Biochemist: What is the target, and where does the binder sit?

Structural biologist: It is a Fusobacterium cation transporter, possibly just one domain. The binder, a nanobody, is modelled against a largely helical surface and nearby loops, including the N-terminus. All structures and binding effects here are computed, and confirming them would take experiments.

Biochemist: The target sequence is MFNKVKVVHSIPGRIRLLIPSLDKFPEQMKKHEHYITTIIKLKNGIKSVEFSYLTSKILIEYDKMKLKEQDIVDWLNKIWKIIVDNEDVYQGMSVDDVEKNVKRFFEMLKSELEGR

The starting nanobody, numbered sequentially, is QVQLQESGGGLVQAGGSLRLSCAASGRALSRKNRGWYRQAPGKEREFVATILYNGDTNYADSVKGRFTISRDNAKNTVYLQMNSLKPEDTAVYYCAALPGSFFTRDYSLESVAYWGQGTQVTVSS

A model of the two together, with the target as the first chain:
């Protein structure tokens, strides 16, 4: 069974989720956060995405007239599953090597999300 | 479908041995790190052992010297050989596929990407 992202707190228009291992994310890679936030915002109606690395959480604000909580959860699970299922491309690489390829990985993720 | 299938659980007397198997289906799991976790009645699920794709292993202190994790990458299968079993080893055993934490090694429950359905191991006195 795929281990889905977990909702920590939710009200209409504002949701906080636990992202596994975000507190272990390399400091060197944090400057590339905008690639992921851009991907998340591809869903029409998402207004903002904020990471809290130390707590392994993200905060999403969204237009409650366009999206419901489950729409956000389903979208994040789709993104997370694609990341997890395709990470073997980078397995065994140094952080420096991953950083050199971050734009290519971002484009592959966009392509996977558009596929189907 | 991406699935993990455990087998080999059962009832055994204290001091006995069991070998658990976990077959993974799906290309997404073929190169992932793998692990075993267990949950005793009324307790939280706990780490037992991991094996990285490169073969490196790590064990919980409570099972070191008694349990051995191994993998057969050609069969996409991991094993847990459990020797010198004790009543406190009684639990549901779950196999896990971990995200390749190419940045860090993280064995926490939260970091597990896929769980199996579990297999019961019961050790009688």

Trial 1 changes binder Arg31 to Thr and Phe102 to Met. Arg31, in CDR1, contacts target Asp88 and Gln91; Phe102, in CDR3, rests against target Tyr90 and Val98. Would this strengthen the grip?

Structural biologist: No, the predicted grip is far weaker, with no reliable placement. Losing the aromatic ring may matter, but neither mutation is tested alone.

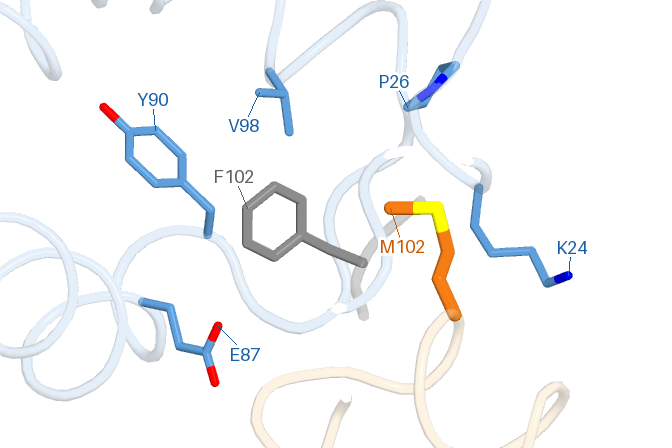
Phe102 to Met, overlaid on the earlier pose, with the old side chain gray, the new orange, and target residues including Tyr90 and Val98 blue. Only one of the repeated predictions is pictured each time, with dashes for its possible hydrogen bonds; the text counts only contacts that most of the models share.

Biochemist: Trial 2 changes Leu98 to Phe, Phe102 to Leu and Asp106 to Gly. Leu98 grazes target Glu87; Asp106 contacts target Ser21 and Lys24. Does it at least match the incumbent, our best design so far?

Structural biologist: No, it falls far short in the prediction and has no convincing pose. Leucine may be another poor substitute for the ring.

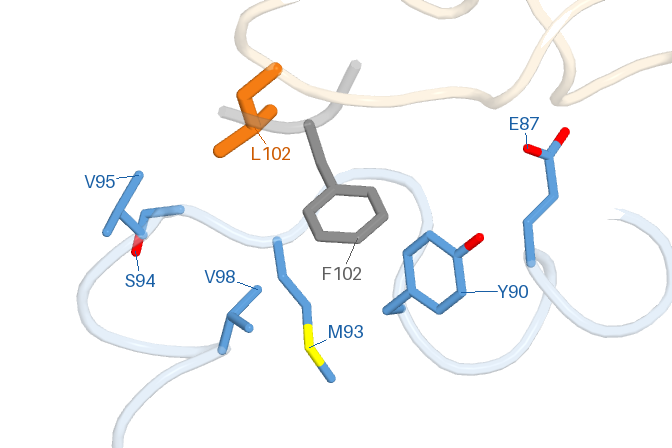
Phe102 to Leu near target Tyr90 and Val98.

Biochemist: Trial 3 changes Phe103 to Met, Ser111 to Thr and Tyr114 to Phe. On the target, Phe103 touches Phe25, Ser111 brushes Pro20 and Ser21, and Tyr114 hydrogen-bonds to Lys81 and Asp85. Does it hold more tightly?

Structural biologist: Seemingly not; the modelled grip loosens greatly, leaving contacts uncertain. Removing tyrosine's hydroxyl could contribute.

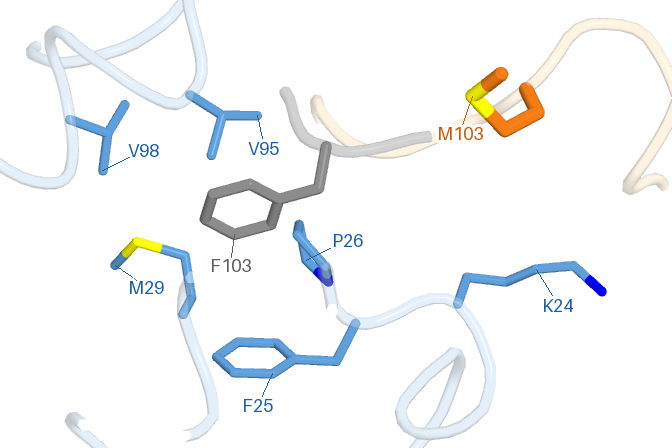
Phe103 to Met, overlaid on the earlier pose near target Phe25.

Biochemist: Trial 4 pairs Phe102 to Leu, beside target Tyr90, with Val112 to Asn. Val112's backbone hydrogen-bonds to target Asn3. Is the binder improved?

Structural biologist: It appears not; computed binding is far worse, without a dependable pose. Replacing Phe102 is a recurring suspect.

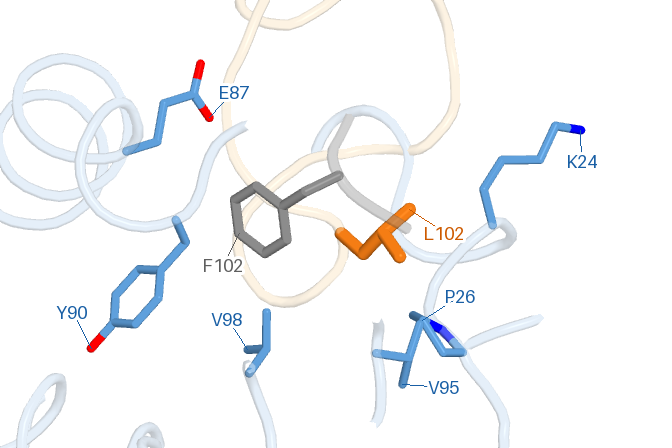
Phe102 to Leu, overlaid on the earlier pose near target Tyr90 and Val98.

Biochemist: Trial 5 changes Asp106 to Trp, Leu109 to Met and Val112 to Ser. Asp106 hydrogen-bonds to target Ser21; the others adjoin target Asn3. Does affinity drop?

Structural biologist: Yes, predicted affinity drops sharply, and no clear pose emerges. Bulky tryptophan may suit that polar spot poorly.

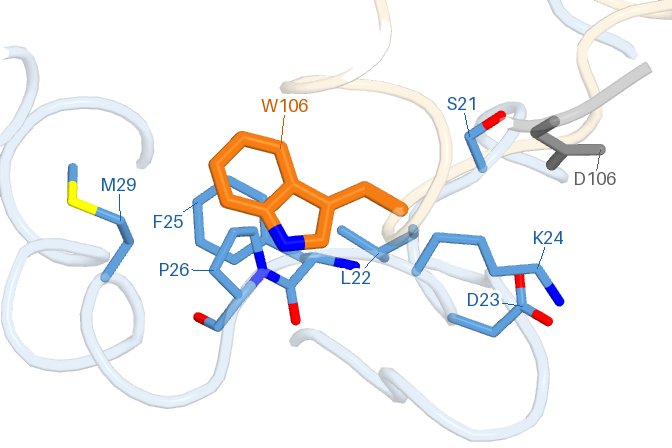
Asp106 to Trp, overlaid on the earlier pose near target Ser21 and Lys24.

Biochemist: Trial 6 changes the starting CDR3: Gly100 to Ser, Thr104 to Ala and Arg105 to Gly. Gly100's backbone hydrogen-bonds to target Glu87, Thr104 grazes target Lys24, and Arg105 has no steady partner. Would this strengthen the grip?

Structural biologist: Yes, predicted binding strengthens, and this becomes the incumbent. Ser100 keeps the backbone bond and adds hydrogen bonds to target Glu87 and Gln91, while Phe102 gains target Pro26 and Val95. Ala104 and Gly105 make no lasting contact, so serine's hydroxyl is a plausible, unproven contributor.

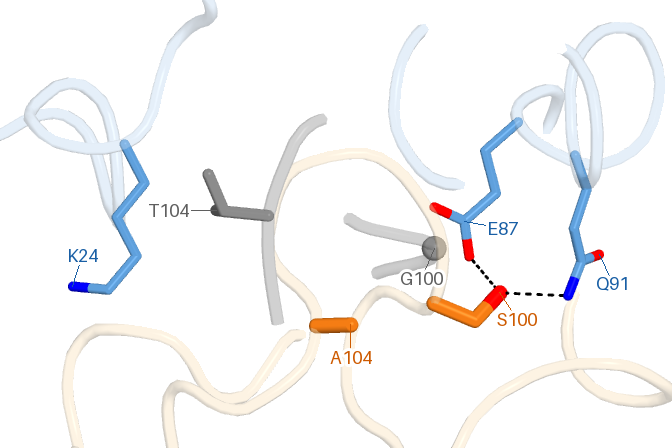
Gly100 to Ser and Thr104 to Ala near target Lys24, Glu87 and Gln91.

Biochemist: Trial 7 changes Leu109 to Val and Glu110 to Asp. Leu109's backbone now bonds to target Asn3, and Glu110 lies against target Leu18. Does it at least equal the incumbent?

Structural biologist: No, it is predicted to fall short. Asp110 keeps its contact, but Val109 only skims target Asn3, and Ser100 loses its added bonds. The shorter side chains may shift the loop.

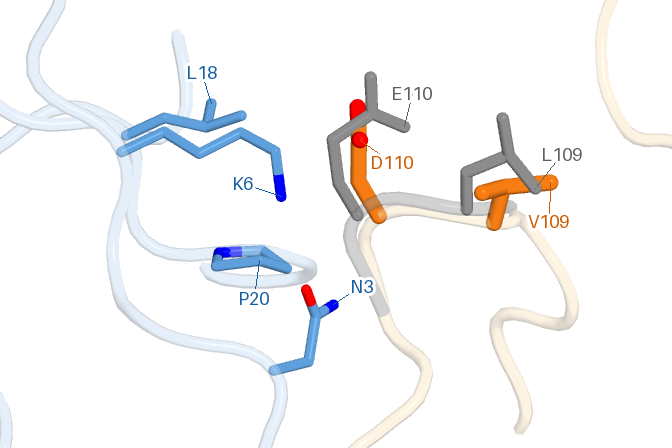
Glu110 to Asp and Leu109 to Val near target Asn3 and Leu18.

Biochemist: Trial 8 changes Leu109 to Val, Ala113 to Val and Tyr114 to Gln. The first two make backbone bonds to target Asn3; Tyr114 touches target Met1 and Phe2 besides its hydrogen bonds. Is the hold tighter?

Structural biologist: Seemingly not; the computed hold is far looser, with no trustworthy placement. Glutamine may not reproduce tyrosine's reach and packing.

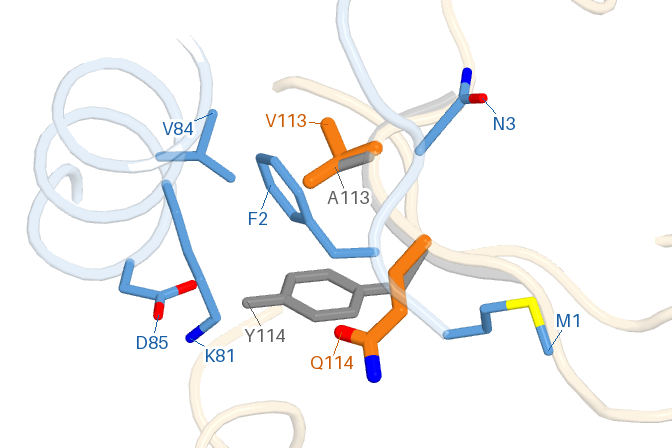
Tyr114 to Gln and Ala113 to Val, overlaid on the earlier pose near target Phe2 and Asn3.

Biochemist: Trial 9 changes Pro99 to Met and Ser101 to Asp. Pro99 grazes target Glu87; Ser101 hydrogen-bonds to it and touches target Tyr90. Is this an improvement?

Structural biologist: It appears so in the prediction, and both mutations carry forward. Met99 nestles against target Trp80, Val84 and Glu87, while Asp101 only brushes target Gln91. The longer hydrophobic side chain may fill space that proline cannot reach.

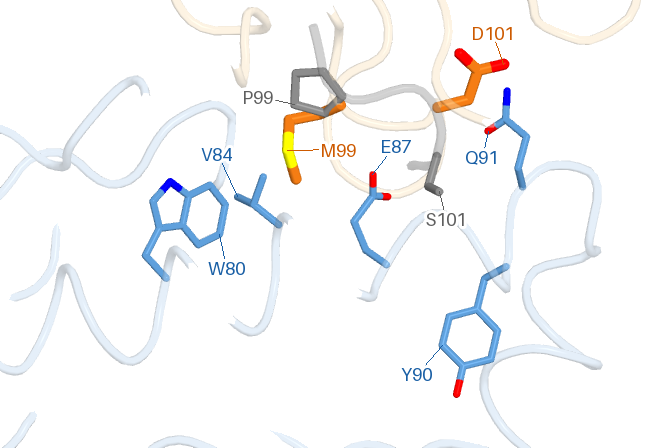
Pro99 to Met and Ser101 to Asp near target Trp80, Val84 and Gln91.

Biochemist: Trial 10 changes Asp101 to Gly and Ser111 to Gly. They lightly touch target Gln91 and Ser21, respectively. Does affinity decrease?

Structural biologist: No, predicted affinity increases, making this the incumbent. Gly101 and Phe102 gain backbone bonds to target Glu87 and Tyr90, respectively, and Phe103 reaches target Ser21 and Leu22. Gly111 stays peripheral. Extra flexibility, or less negative charge near target Glu87, may help the loop settle.

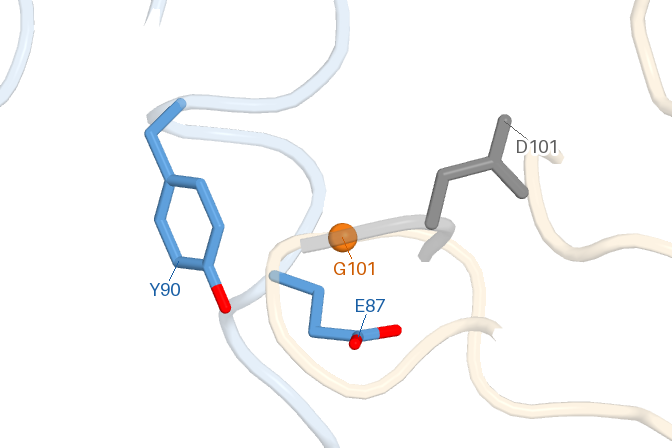
Asp101 to Gly near target Glu87 and Tyr90.

Biochemist: Trial 11 changes Lys32 to Phe and Gly105 to Tyr. Lys32, in CDR1, forms a salt bridge with target Glu87 and hydrogen-bonds to target Val84's backbone; Gly105 skims target Lys24. Would binding strengthen?

Structural biologist: No, modelled binding weakens greatly, and the pose is uncertain. Phenylalanine can supply neither of lysine's polar interactions, a likely cost.

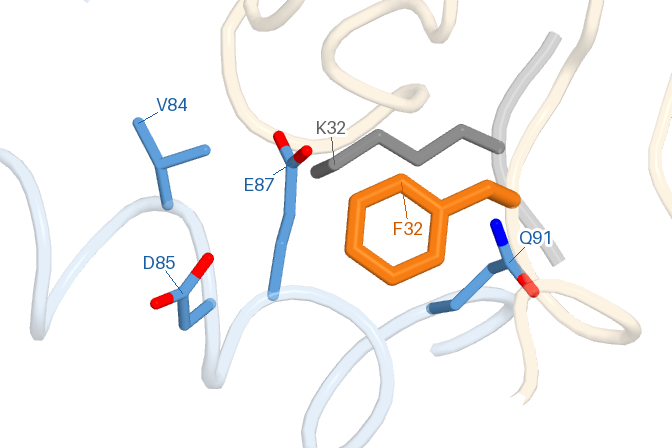
Lys32 to Phe near target Val84 and Glu87.

Biochemist: Trial 12 changes Lys32 to His, Met99 to Val and Phe103 to Met. The first two contact target Val84 and Glu87; Phe103 sits among target Ser21, Leu22, Phe25 and Trp80. Does it clear the incumbent's bar?

Structural biologist: No, it is predicted to fall far short. His32 lacks the salt bridge, Val99 retains only target Trp80, and Met103 makes glancing contacts. Lost charge pairing and thinner packing probably combine.

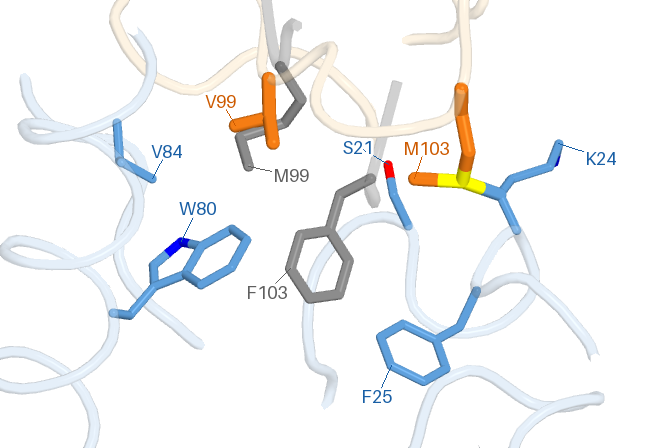
Phe103 to Met and Met99 to Val near target Phe25 and Trp80, with the old binder overlaid on the new pose.

Biochemist: Trial 13 changes Tyr53 to Leu and Glu110 to His. Tyr53, in CDR2, brushes target Gln91; Glu110 makes a backbone bond to target Ser21 but sits near like-charged target Asp23. Does it hold more tightly?

Structural biologist: Seemingly not; the predicted grip loosens. His110 removes that repulsion and contacts target Leu18 and Ser21, yet Met99 loses target Trp80, and Phe102 loses target Phe25 and its backbone bond. The local contacts don't explain the decline.

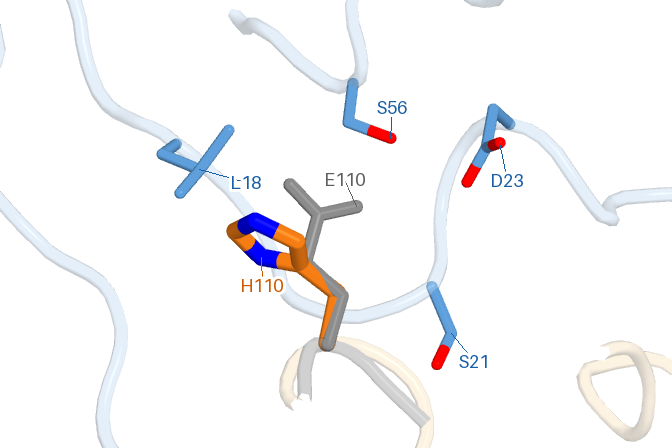
Glu110 to His near target Leu18, Ser21 and Asp23.

Biochemist: Trial 14 changes Arg31 to Leu and Tyr114 to Ile. Arg31's backbone bonds to target Gln91; Tyr114 engages target Phe2, Lys81 and Asp85. Is the binder improved?

Structural biologist: It appears not; computed binding worsens greatly, with no credible pose. Like the other Tyr114 replacements, isoleucine lacks the phenolic hydroxyl, which may matter.

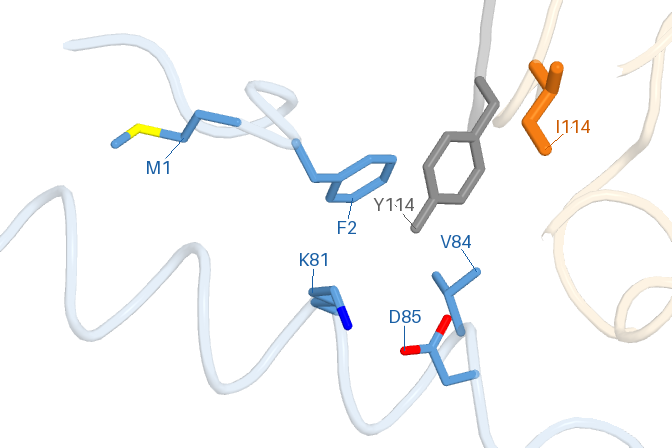
Tyr114 to Ile near target Phe2, Lys81 and Asp85.

Biochemist: Trial 15 changes Met99 to Pro, Gly101 to Ser and Ala104 to Val. On the target, Met99 covers Trp80, Val84 and Glu87, Gly101 bonds to Glu87, and Ala104 grazes Lys24. Does affinity fall?

Structural biologist: Yes, predicted affinity falls steeply, and placement is unresolved. Restoring the original residues at 99 and 101 may sacrifice packing and flexibility.

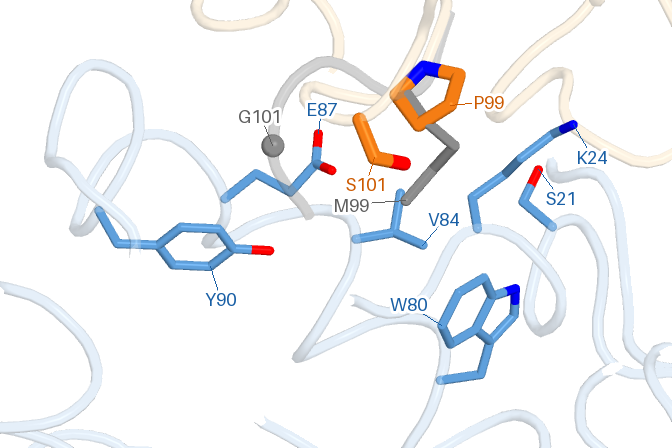
Met99 to Pro and Gly101 to Ser, overlaid on the earlier pose near target Trp80 and Glu87.

Biochemist: Trial 16 changes Lys32 to Arg and Phe103 to Leu. Lys32 pairs with target Glu87; Phe103 reaches target Leu22, Phe25 and Trp80. Would the grip strengthen?

Structural biologist: No, the modelled grip weakens. Arg32 forms salt bridges with target Glu87 and Asp88, but Leu103 leaves those hydrophobic partners. The lost packing may outweigh the added charge pairing.

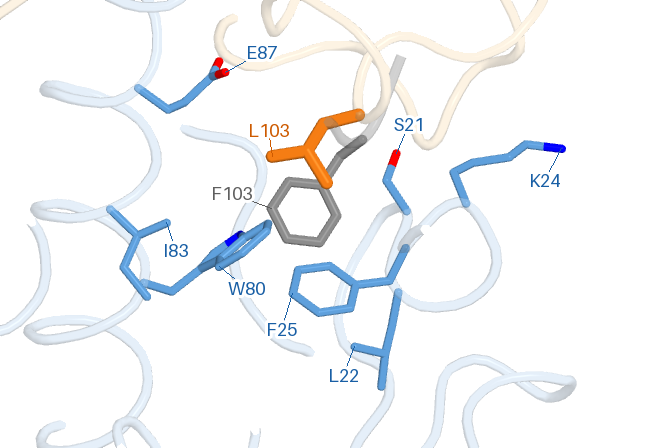
Phe103 to Leu near target Leu22, Phe25 and Trp80.

Biochemist: Trial 17 changes Ser100 to Tyr and Phe103 to Val. Ser100's backbone bonds to target Glu87, and Phe103 occupies that same hydrophobic patch. Does it measure up to the incumbent?

Structural biologist: No, predicted binding falls far short. Tyr100 keeps the bond and leans on target Glu87 and Gln91, but Val103 merely brushes target Lys24, and Gly101 and Phe102 lose their backbone bonds. Valine is probably too short, and tyrosine may displace the loop.

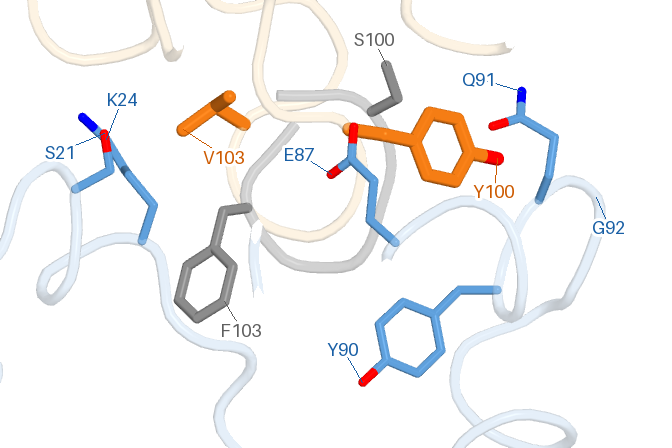
Phe103 to Val and Ser100 to Tyr near target Lys24, Glu87 and Gln91, with the old binder overlaid on the new pose.

Biochemist: Which design is best overall?

Structural biologist: The trial 10 design, predicted to bind far better than the start. It carries Pro99 to Met, Gly100 to Ser, Ser101 to Gly, Thr104 to Ala, Arg105 to Gly and Ser111 to Gly, and its interface is modelled with moderate confidence.

Its sequence is QVQLQESGGGLVQAGGSLRLSCAASGRALSRKNRGWYRQAPGKEREFVATILYNGDTNYADSVKGRFTISRDNAKNTVYLQMNSLKPEDTAVYYCAALMSGFFAGDYSLEGVAYWGQGTQVTVSS

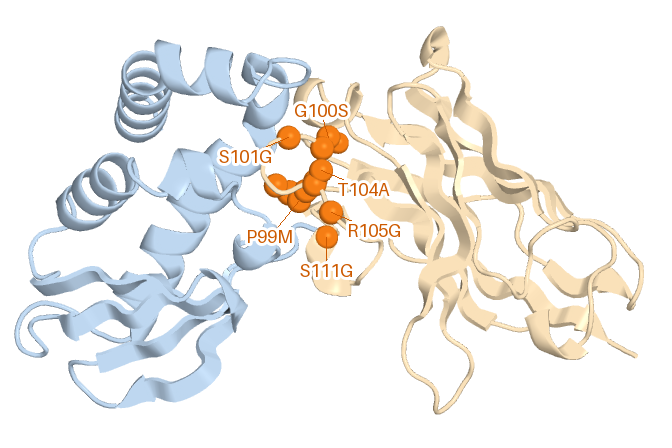
The final complex, target pale blue and binder pale orange, with side chains that differ from the start as orange spheres.

Biochemist: What does this target want from a binder?

Structural biologist: The mutations come in groups, so individual roles remain inferences. The predictions favor a hydrophobic CDR3 core: Met99 against target Trp80 and Val84, Phe102 against target Phe25, Met29 and Tyr90, and Phe103 against target Leu22, Phe25 and Trp80. They favor small residues at binder positions 100 and 101, whose backbones bond to target Glu87, and positive Lys32 to pair with that same glutamate. Binder Tyr114 supplies a ring and hydroxyl for target Phe2, Lys81 and Asp85, while the neighboring backbone holds the target's N-terminus. The predictions disfavor trading Phe102 or Phe103 for aliphatic side chains, shortening Met99, removing Lys32's charge or replacing Tyr114.